# Fitting a nanobody to a helix-turn-helix protein

An isoleucine offers its branched, oily side chain from a helix of our target, a helix-turn-helix domain-containing protein from Acetobacteraceae. Leucines extend this hydrophobic patch, and glutamates and glutamines border it.

Target: MTASTPPRRGAPARPPAKLLTIRQTAEILSVCDKTVRRLIAAEVLRALRVGRSLRVSEADLQVYLARCREGDTHVR

Starting nanobody: QVQLVETGGGLVQAGGSLRLSCATSGFTFSLRRMGWYRQAPGKERELVASINVFGKANYADSVKGRFTISRDNAKNTISLEMNSLKPDDTAVYYCNINAFRGSDGSNWGQGTQVTVSS

Predicted structure:
């Protein structure tokens, strides 16, 4: 639970998304961090900026994986 | 809490087939590499097959060509189709998260017994 504004969990209409680091995302996809950053830069994998760091929500990672199953996008 | 429930085991003649199923809950299934393991009496548990988040499978040499792992992300299940069964395949079979580091996969189900008679 974050201590910032808003201080309570009910402020957003939906619950907070579970966020992954670049490293955690790379481990799930079995690639290096650089490949994850390339996917984000190409807008194939959606990401959020948190301070100076990039984060990937589990929901956005699931969308990416669903596209890979359809044959639209592949990780090298 | 992670839960893993294995089903589909039984007694089968050599050369026969079985299909195992694993129902999972308590984790984000589609984001985990999964595995089937087996443990025969007096032996260590061994990885038999794994399937990554893309659906790509890997197999132990002893079962390659005879076993097929699959996953269903909509149902949060994995399956193991076992063909051309041999007495050496007799074991308790378990499913789990196939983690290469960390403590993911430290929770085991009861397993399902597969017995292959000559």
């Amino acid at each position: 639970m974050t201590a910032s504004t808003p201080p309570r969990r009910g402020a957003p209409a939906r619950p907070p998304a579970k966020l992954l680091t670049i490293r955690q995302t790379a481990e799930i996809l079995s690639v290096c961090d650089k490949t994850v950053r390339r996917l984000i830069a190409a807008e194939v994998l959606r990401a959020l900026r948190v301070g100076r760091s990039l984060r990937v929500s589990e929901a956005d990672l699931q969308v990416y994986l669903a596209r890979c199953r359809e044959g639209d996008t592949h990780v090298r | 809490q992670v839960q893993l429930v294995e089903t589909g085991g039984g007694l089968v003649q050599a050369g026969g087939s079985l299909r195992l199923s694993c129902a999972t809950s308590g984790f984000t299934f589609s984001l985990r590499r999964m595995g089937w393991y087996r443990q025969a009496p007096g032996k260590e548990r061994e990885l038999v097959a794994s399937i990554n988040v893309f659906g790509k499978a890997n197999y132990a040499d002893s079962v390659k060509g005879r076993f097929t792992i699959s996953r269903d992300n909509a149902k949060n299940t994995i399956s193991l189709e076992m063909n051309s069964l041999k007495p050496d395949d007799t074991a308790v079979y378990y499913c789990n998260i196939n983690a290469f580091r960390g403590s993911d996969g430290s929770n085991w189900g009861q397993g399902t017994q597969v017995t292959v008679s000559s």

Every structure and binding outcome here is computed, and none has been measured. Numbering is sequential along each chain and follows no antibody scheme.

In the binder's CDR1 loop, Thr28 and Ser30 hydrogen-bond to target Glu58 and Gln62 respectively, while Leu31 rests against the same helix. In CDR2, Val53 and Phe54 cover the hydrophobic patch. In CDR3, Arg101 forms a salt bridge with target Glu27. Each design is built from the best so far, called the parent.

## Design 1

Problem: After Leu31→Ile, Arg33→Lys and Val53→Ile, does predicted binding go down?

Solution: Yes, sharply. The parent's Leu31 lies against target Glu58, Leu61 and Gln62, and its Val53 against target Ile28 and Leu65. The variant cannot be placed reliably. Since the swaps preserve chemical character, shape may matter here.

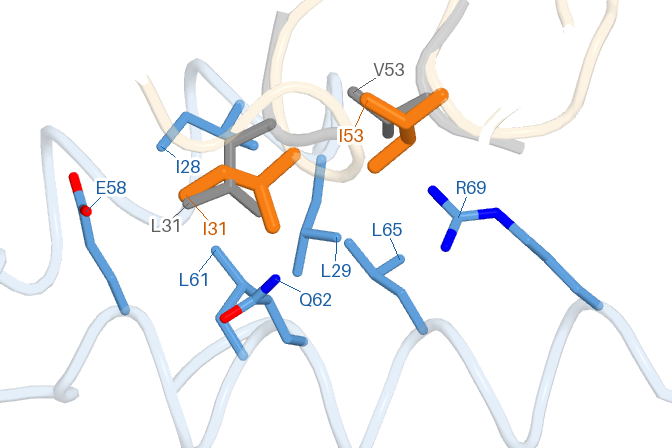
Leu31→Ile and Val53→Ile, with old side chains gray, new ones orange, and target residues including Ile28, Leu61 and Leu65 blue. Here and below, any dashes link polar atoms that lie close in one sampled model; the discussion ignores those that don't recur across predictions.

## Design 2

Problem: Which way does predicted affinity move with Ser30→Trp, Val53→Lys and Phe54→Ile?

Solution: Far downward, with no dependable pose. The parent's Phe54 covers target Leu29, Leu65, Cys68 and Val75. Removing its ring and putting a charge next door probably suits this oily surface poorly.

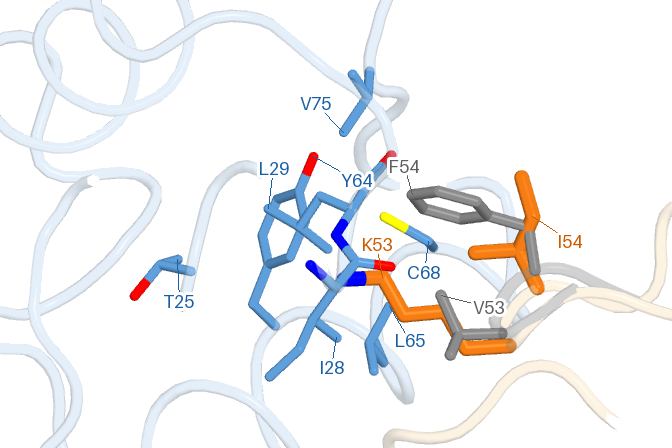
Val53→Lys and Phe54→Ile, overlaid on the parent's pose, near target Ile28, Leu29 and Leu65.

## Design 3

Problem: Would Ser30→Leu, Arg33→Asn and Arg101→Gln make modelled binding worse or better?

Solution: Worse, and the placement becomes uncertain. Leucine lacks serine's hydroxyl for bonding to target Gln62, and neutral glutamine cannot form a salt bridge with target Glu27. No single swap can be blamed.

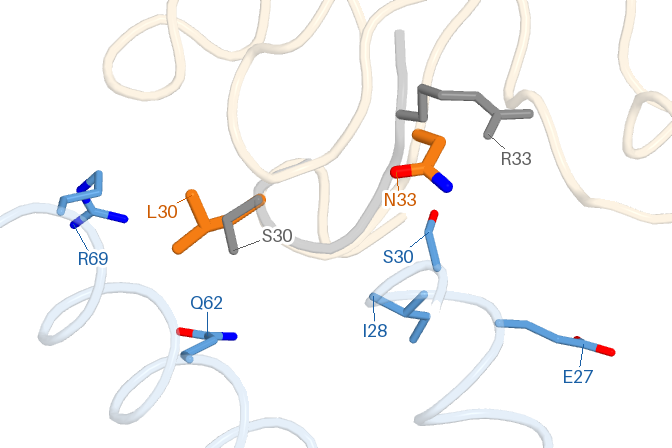
Ser30→Leu and Arg33→Asn near target Ser30 and Gln62.

## Design 4

Problem: Does a variant with Ser30→Val, Leu31→Arg and Arg33→Lys lose or gain predicted affinity?

Solution: It loses a great deal, and no convincing complex emerges. Arginine puts a long, charged side chain where leucine meets target Leu61, a plausible misfit despite the nearby negative charge of target Glu58.

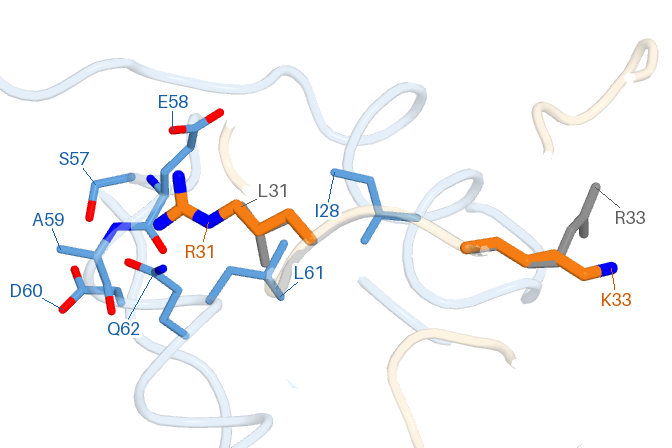
Leu31→Arg and Arg33→Lys, overlaid on the parent's pose, near target Glu58, Leu61 and Gln62.

## Design 5

Problem: With Val53→Leu, Phe54→Leu and Arg101→Gln, does computed binding fall?

Solution: Yes, steeply, leaving no trustworthy pose. Both binder residues that flank target Leu65 stay hydrophobic, so oiliness alone may be insufficient, although removing the salt bridge to target Glu27 complicates that reading.

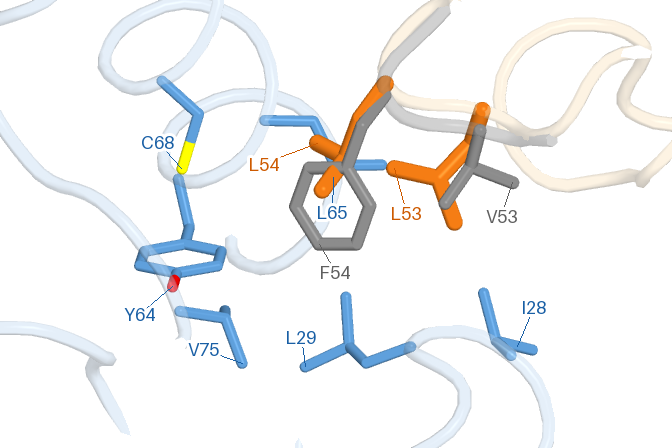
Phe54→Leu and Val53→Leu, overlaid on the parent's pose, near target Ile28, Leu29 and Leu65.

## Design 6

Problem: Where do Leu31→Tyr, Val53→Leu and Arg101→His take predicted affinity?

Solution: A long way down. Larger side chains replace those fitted against target Leu61 and Ile28, so crowding is possible, but the modelled complex is too uncertain to confirm it.

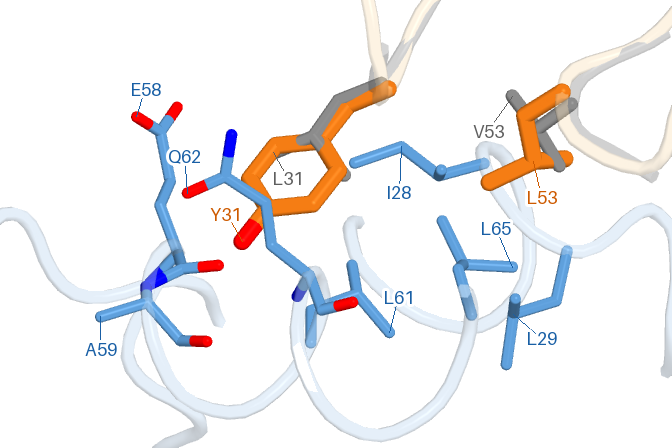
Leu31→Tyr and Val53→Leu, overlaid on the parent's pose, near target Ile28, Leu61 and Leu65.

## Design 7

Problem: Should we expect better or worse binding from Thr28→Leu, Val53→Ala and Arg101→Phe?

Solution: Much worse, without a reliable placement. The new side chains cannot supply the polar contacts to target Glu58 and Glu27, and alanine offers less surface to target Ile28. Any of these could contribute.

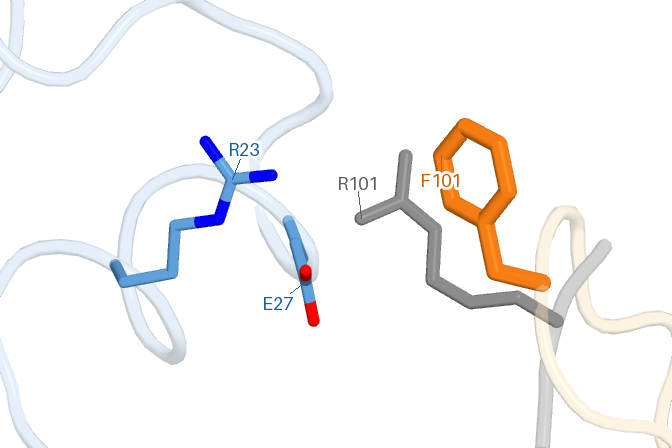
Arg101→Phe, overlaid on the parent's pose, near target Arg23 and Glu27.

## Design 8

Problem: Is predicted affinity lost or gained with Arg33→Ser, Ser103→Asp and Gly105→Asn?

Solution: It is gained, by a wide margin, and this design becomes the parent. Binder Arg33 only grazes target Ser30 beforehand, and none of the new residues holds a steady contact. However, binder Phe100 now settles against target Gln24, Glu27 and Ile28. The swaps may act indirectly by repositioning CDR3, though their contributions cannot be separated.

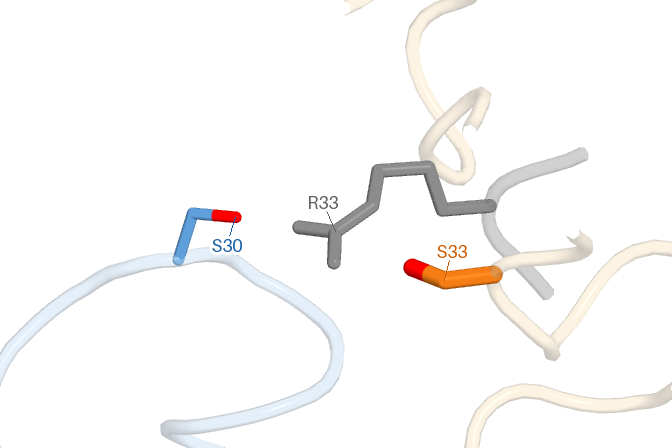
Arg33→Ser beside target Ser30.

## Design 9

Problem: Does modelled binding drop after Arg101→Ser, Asp104→Pro and Ser106→Asp?

Solution: Yes, greatly, and the pose becomes unreliable. The parent's Arg101 makes a backbone hydrogen bond to target Glu27, while its Asp104 and Ser106 make no lasting contact. Proline restricts the backbone and might distort the loop.

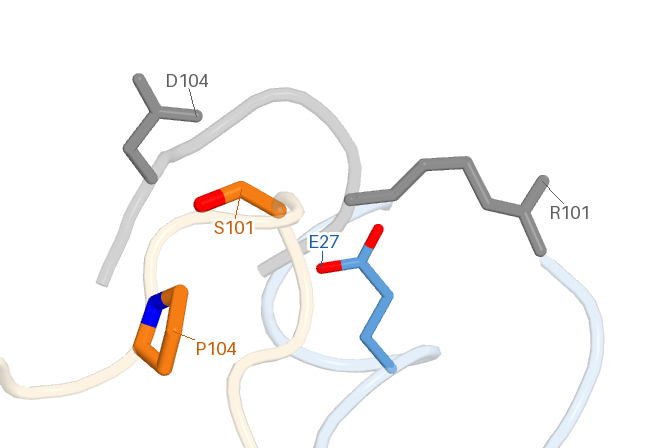
Arg101→Ser and Asp104→Pro with target Glu27.

## Design 10

Problem: In which direction does computed affinity move with Phe100→Leu, Arg101→Ser and Asp103→Glu?

Solution: Upward, giving a new parent. Binder Leu100 keeps the packing against target Gln24 and Ile28. Binder Ser101 makes backbone hydrogen bonds to target Gln24 and Glu27, plus a side-chain bond to the latter. This closer polar fit may help, even though binder Arg32 now approaches the like-charged target Lys18. Binder Glu103 merely brushes target Lys18 and Gln24.

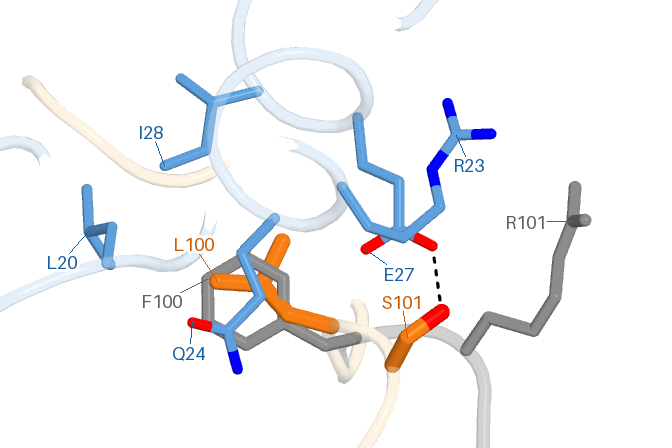
Phe100→Leu and Arg101→Ser near target Gln24, Glu27 and Ile28.

## Design 11

Problem: Would Ala99→Lys, Ser101→Ala and Asp104→Ser worsen or improve predicted binding?

Solution: Neither, so the parent stays. Binder Ala101 loses the side-chain bond to target Glu27 but keeps the backbone bonds, suggesting that the hydroxyl is dispensable. Binder positions 99 and 104 still make no steady contact.

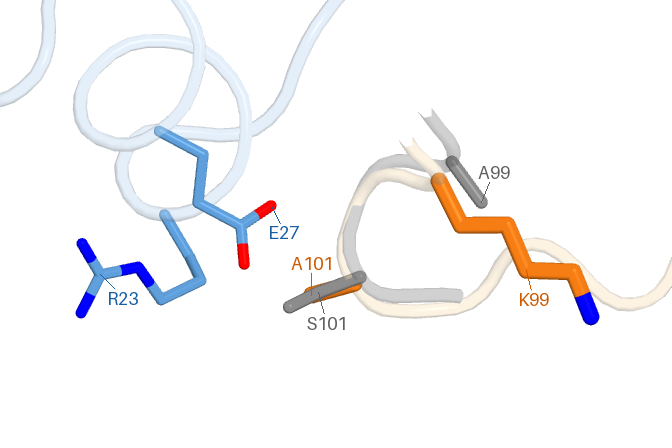
Ser101→Ala and Ala99→Lys with target Arg23 and Glu27.

## Design 12

Problem: Relative to the parent, do Arg32→Leu, Val53→Phe and Phe54→Leu cost or add predicted affinity?

Solution: They cost a great deal, and no credible pose remains. Removing the positive charge near target Lys18 could ease repulsion, but any benefit is probably outweighed by reshaping the pair that covers target Ile28, Leu29 and Leu65.

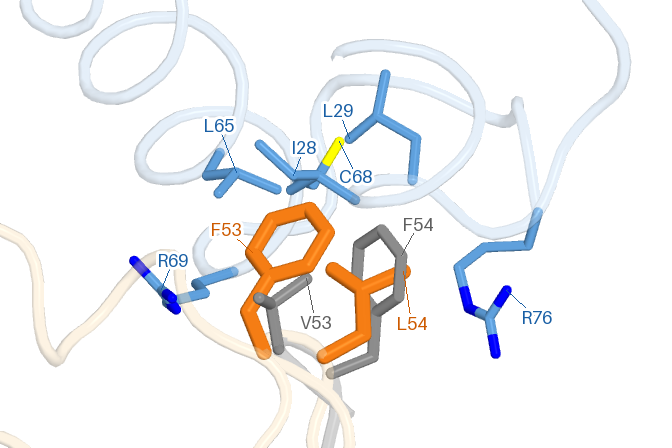
Val53→Phe and Phe54→Leu, overlaid on the parent's pose, near target Ile28, Leu29 and Leu65.

## Design 13

Problem: After Leu31→Met, Phe54→Trp and Leu100→Ser, is binding expected to weaken?

Solution: Yes, severely, with no dependable placement. Packing residues change in every CDR at once. Serine probably cannot replace leucine against target Ile28, while methionine and tryptophan may fit poorly against target Leu61 and Leu29 respectively.

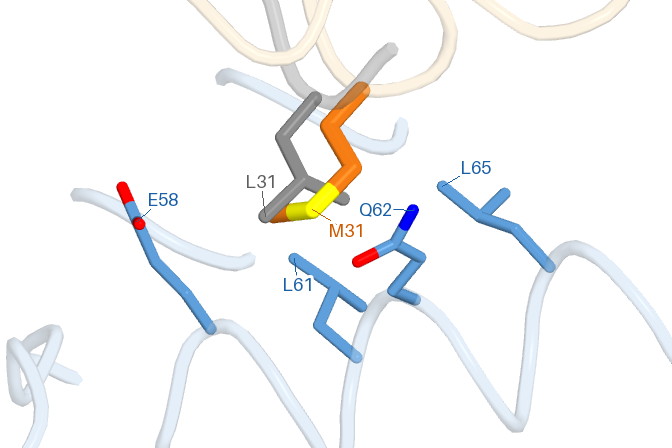
Leu31→Met near target Glu58, Leu61 and Gln62.

## Design 14

Problem: Which way do Thr28→Tyr, Phe54→Tyr and Ser101→Gly shift modelled affinity?

Solution: Strongly downward, and the complex is uncertain. A bulky ring replaces the threonine touching target Glu58 and Gln62, a hydroxyl joins the ring facing target Leu29, and glycine may loosen CDR3. Each is a possible cause.

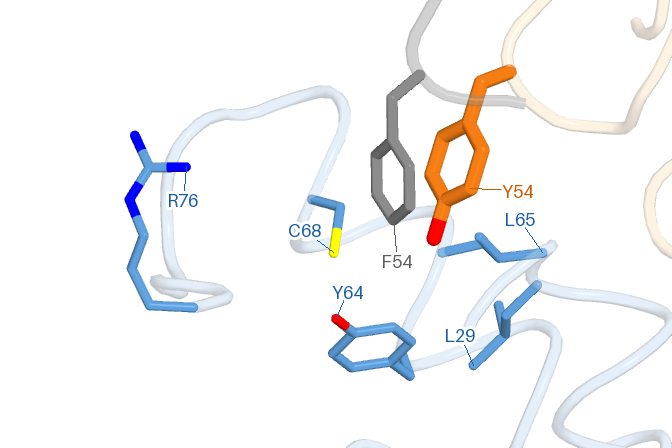
Phe54→Tyr near target Leu29, Tyr64 and Leu65.

## Design 15

Problem: Would predicted binding be better or worse with Ser30→Asp, Asn52→Asp and Leu100→Gly?

Solution: Far worse, with no secure pose. Glycine removes the side chain that meets target Gln24 and Ile28. The aspartates also introduce charges near target Gln62 and Ser30 that may be costly to bury.

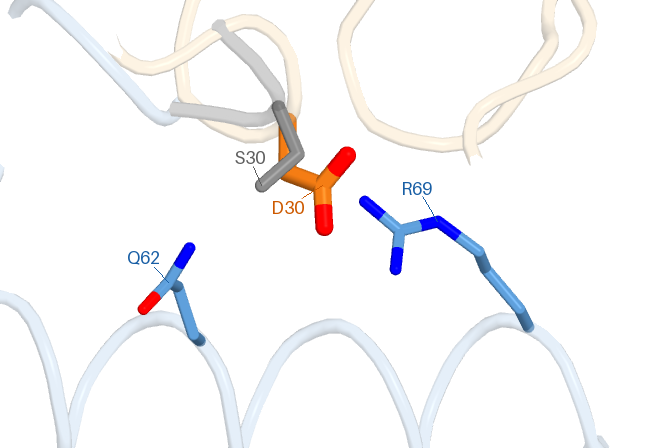
Ser30→Asp near target Gln62 and Arg69.

## Design 16

Problem: Does the variant with Ala99→Lys, Glu103→Asp and Ser106→Asp gain or lose computed affinity?

Solution: Neither, and the parent is kept. Binder Asp103 skims target Gln24 but no longer reaches target Lys18, and the other swapped residues make no steady contact. With Asp106 tolerated here and Ser101 in the parent, proline becomes the likeliest cause of the loss in Design 9.

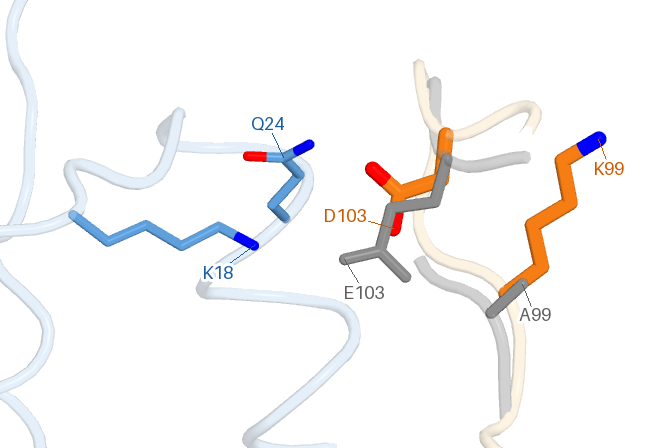
Glu103→Asp and Ala99→Lys with target Lys18 and Gln24.

## Design 17

Problem: Does predicted binding decline with Lys56→Arg, Ala99→Lys and Ser106→Asp?

Solution: No, it stays about level, and the parent remains. None of these positions engages the target steadily. Elsewhere, binder Ser30 loses its hydrogen bond to target Gln62, and binder Val53 its backbone bond to target Arg69, suggesting that neither bond is essential.

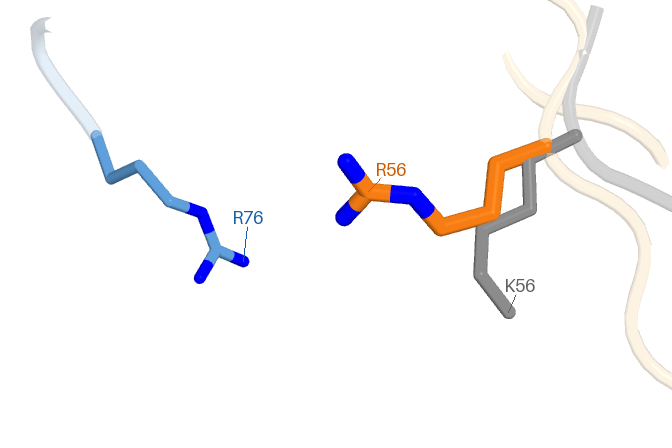
Lys56→Arg with target Arg76.

## Design 18

Problem: Where does predicted affinity go with Thr28→Leu, Ser30→Asp and Leu31→Trp?

Solution: Far downward, and the binder cannot be placed with confidence. In the parent, these residues together meet target Glu58, Leu61 and Gln62. Tryptophan may crowd that helix, and aspartate may be repelled by its glutamate.

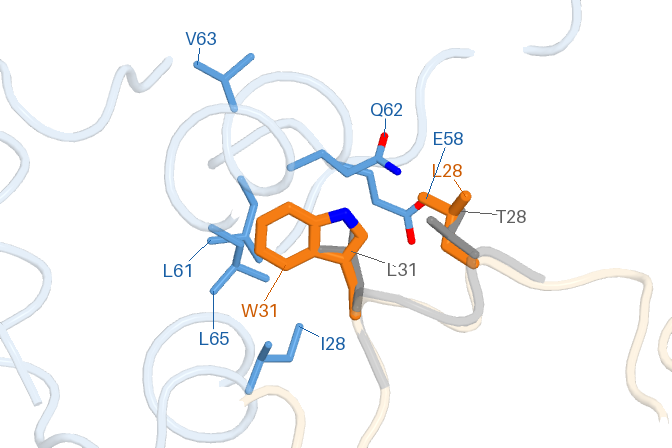
Leu31→Trp and Thr28→Leu, overlaid on the parent's pose, near target Glu58, Leu61 and Gln62.

## What the target wants

Design 10 is the best overall, with much better predicted binding than the start and a moderately confident interface. It carries Arg33→Ser, Phe100→Leu, Arg101→Ser, Ser103→Glu and Gly105→Asn.

Final nanobody: QVQLVETGGGLVQAGGSLRLSCATSGFTFSLRSMGWYRQAPGKERELVASINVFGKANYADSVKGRFTISRDNAKNTISLEMNSLKPDDTAVYYCNINALSGEDNSNWGQGTQVTVSS

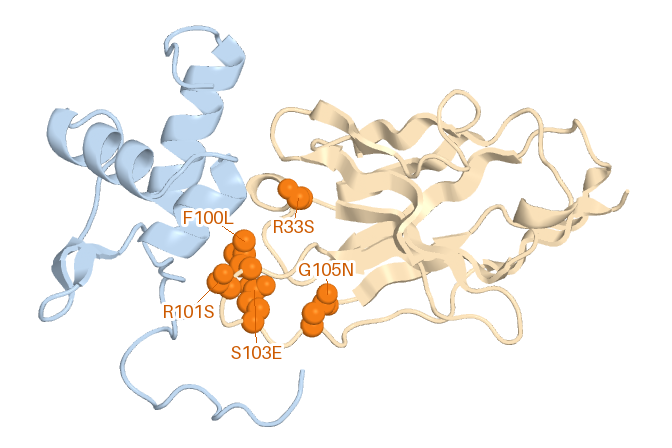
The final complex, with the target pale blue, the binder pale orange and side chains that differ from the start as orange spheres.

The predictions favor keeping the binder's hydrophobic contacts: Leu31 against target Leu61, and compact Val53 with aromatic Phe54 over target Ile28, Leu29 and Leu65. They also favor the binder's small, polar Thr28 and Ser30 beside target Glu58 and Gln62. Every design altering any of these binder positions fares worse, although none tests a swap alone.

In CDR3, the predictions favor a hydrophobic residue such as leucine at 100, against target Gln24 and Ile28, and serine or alanine at 101, with backbone bonds to target Gln24 and Glu27. Binder Ser33, an acidic residue at 103 and Asn105 may together support that arrangement. Binder positions 56, 99, 104 and 106 accept some swaps without gain.

The models argue against added bulk or charge at binder positions 30, 31 and 53, against stripping away the hydrophobic side chain at 100, and probably against proline at 104.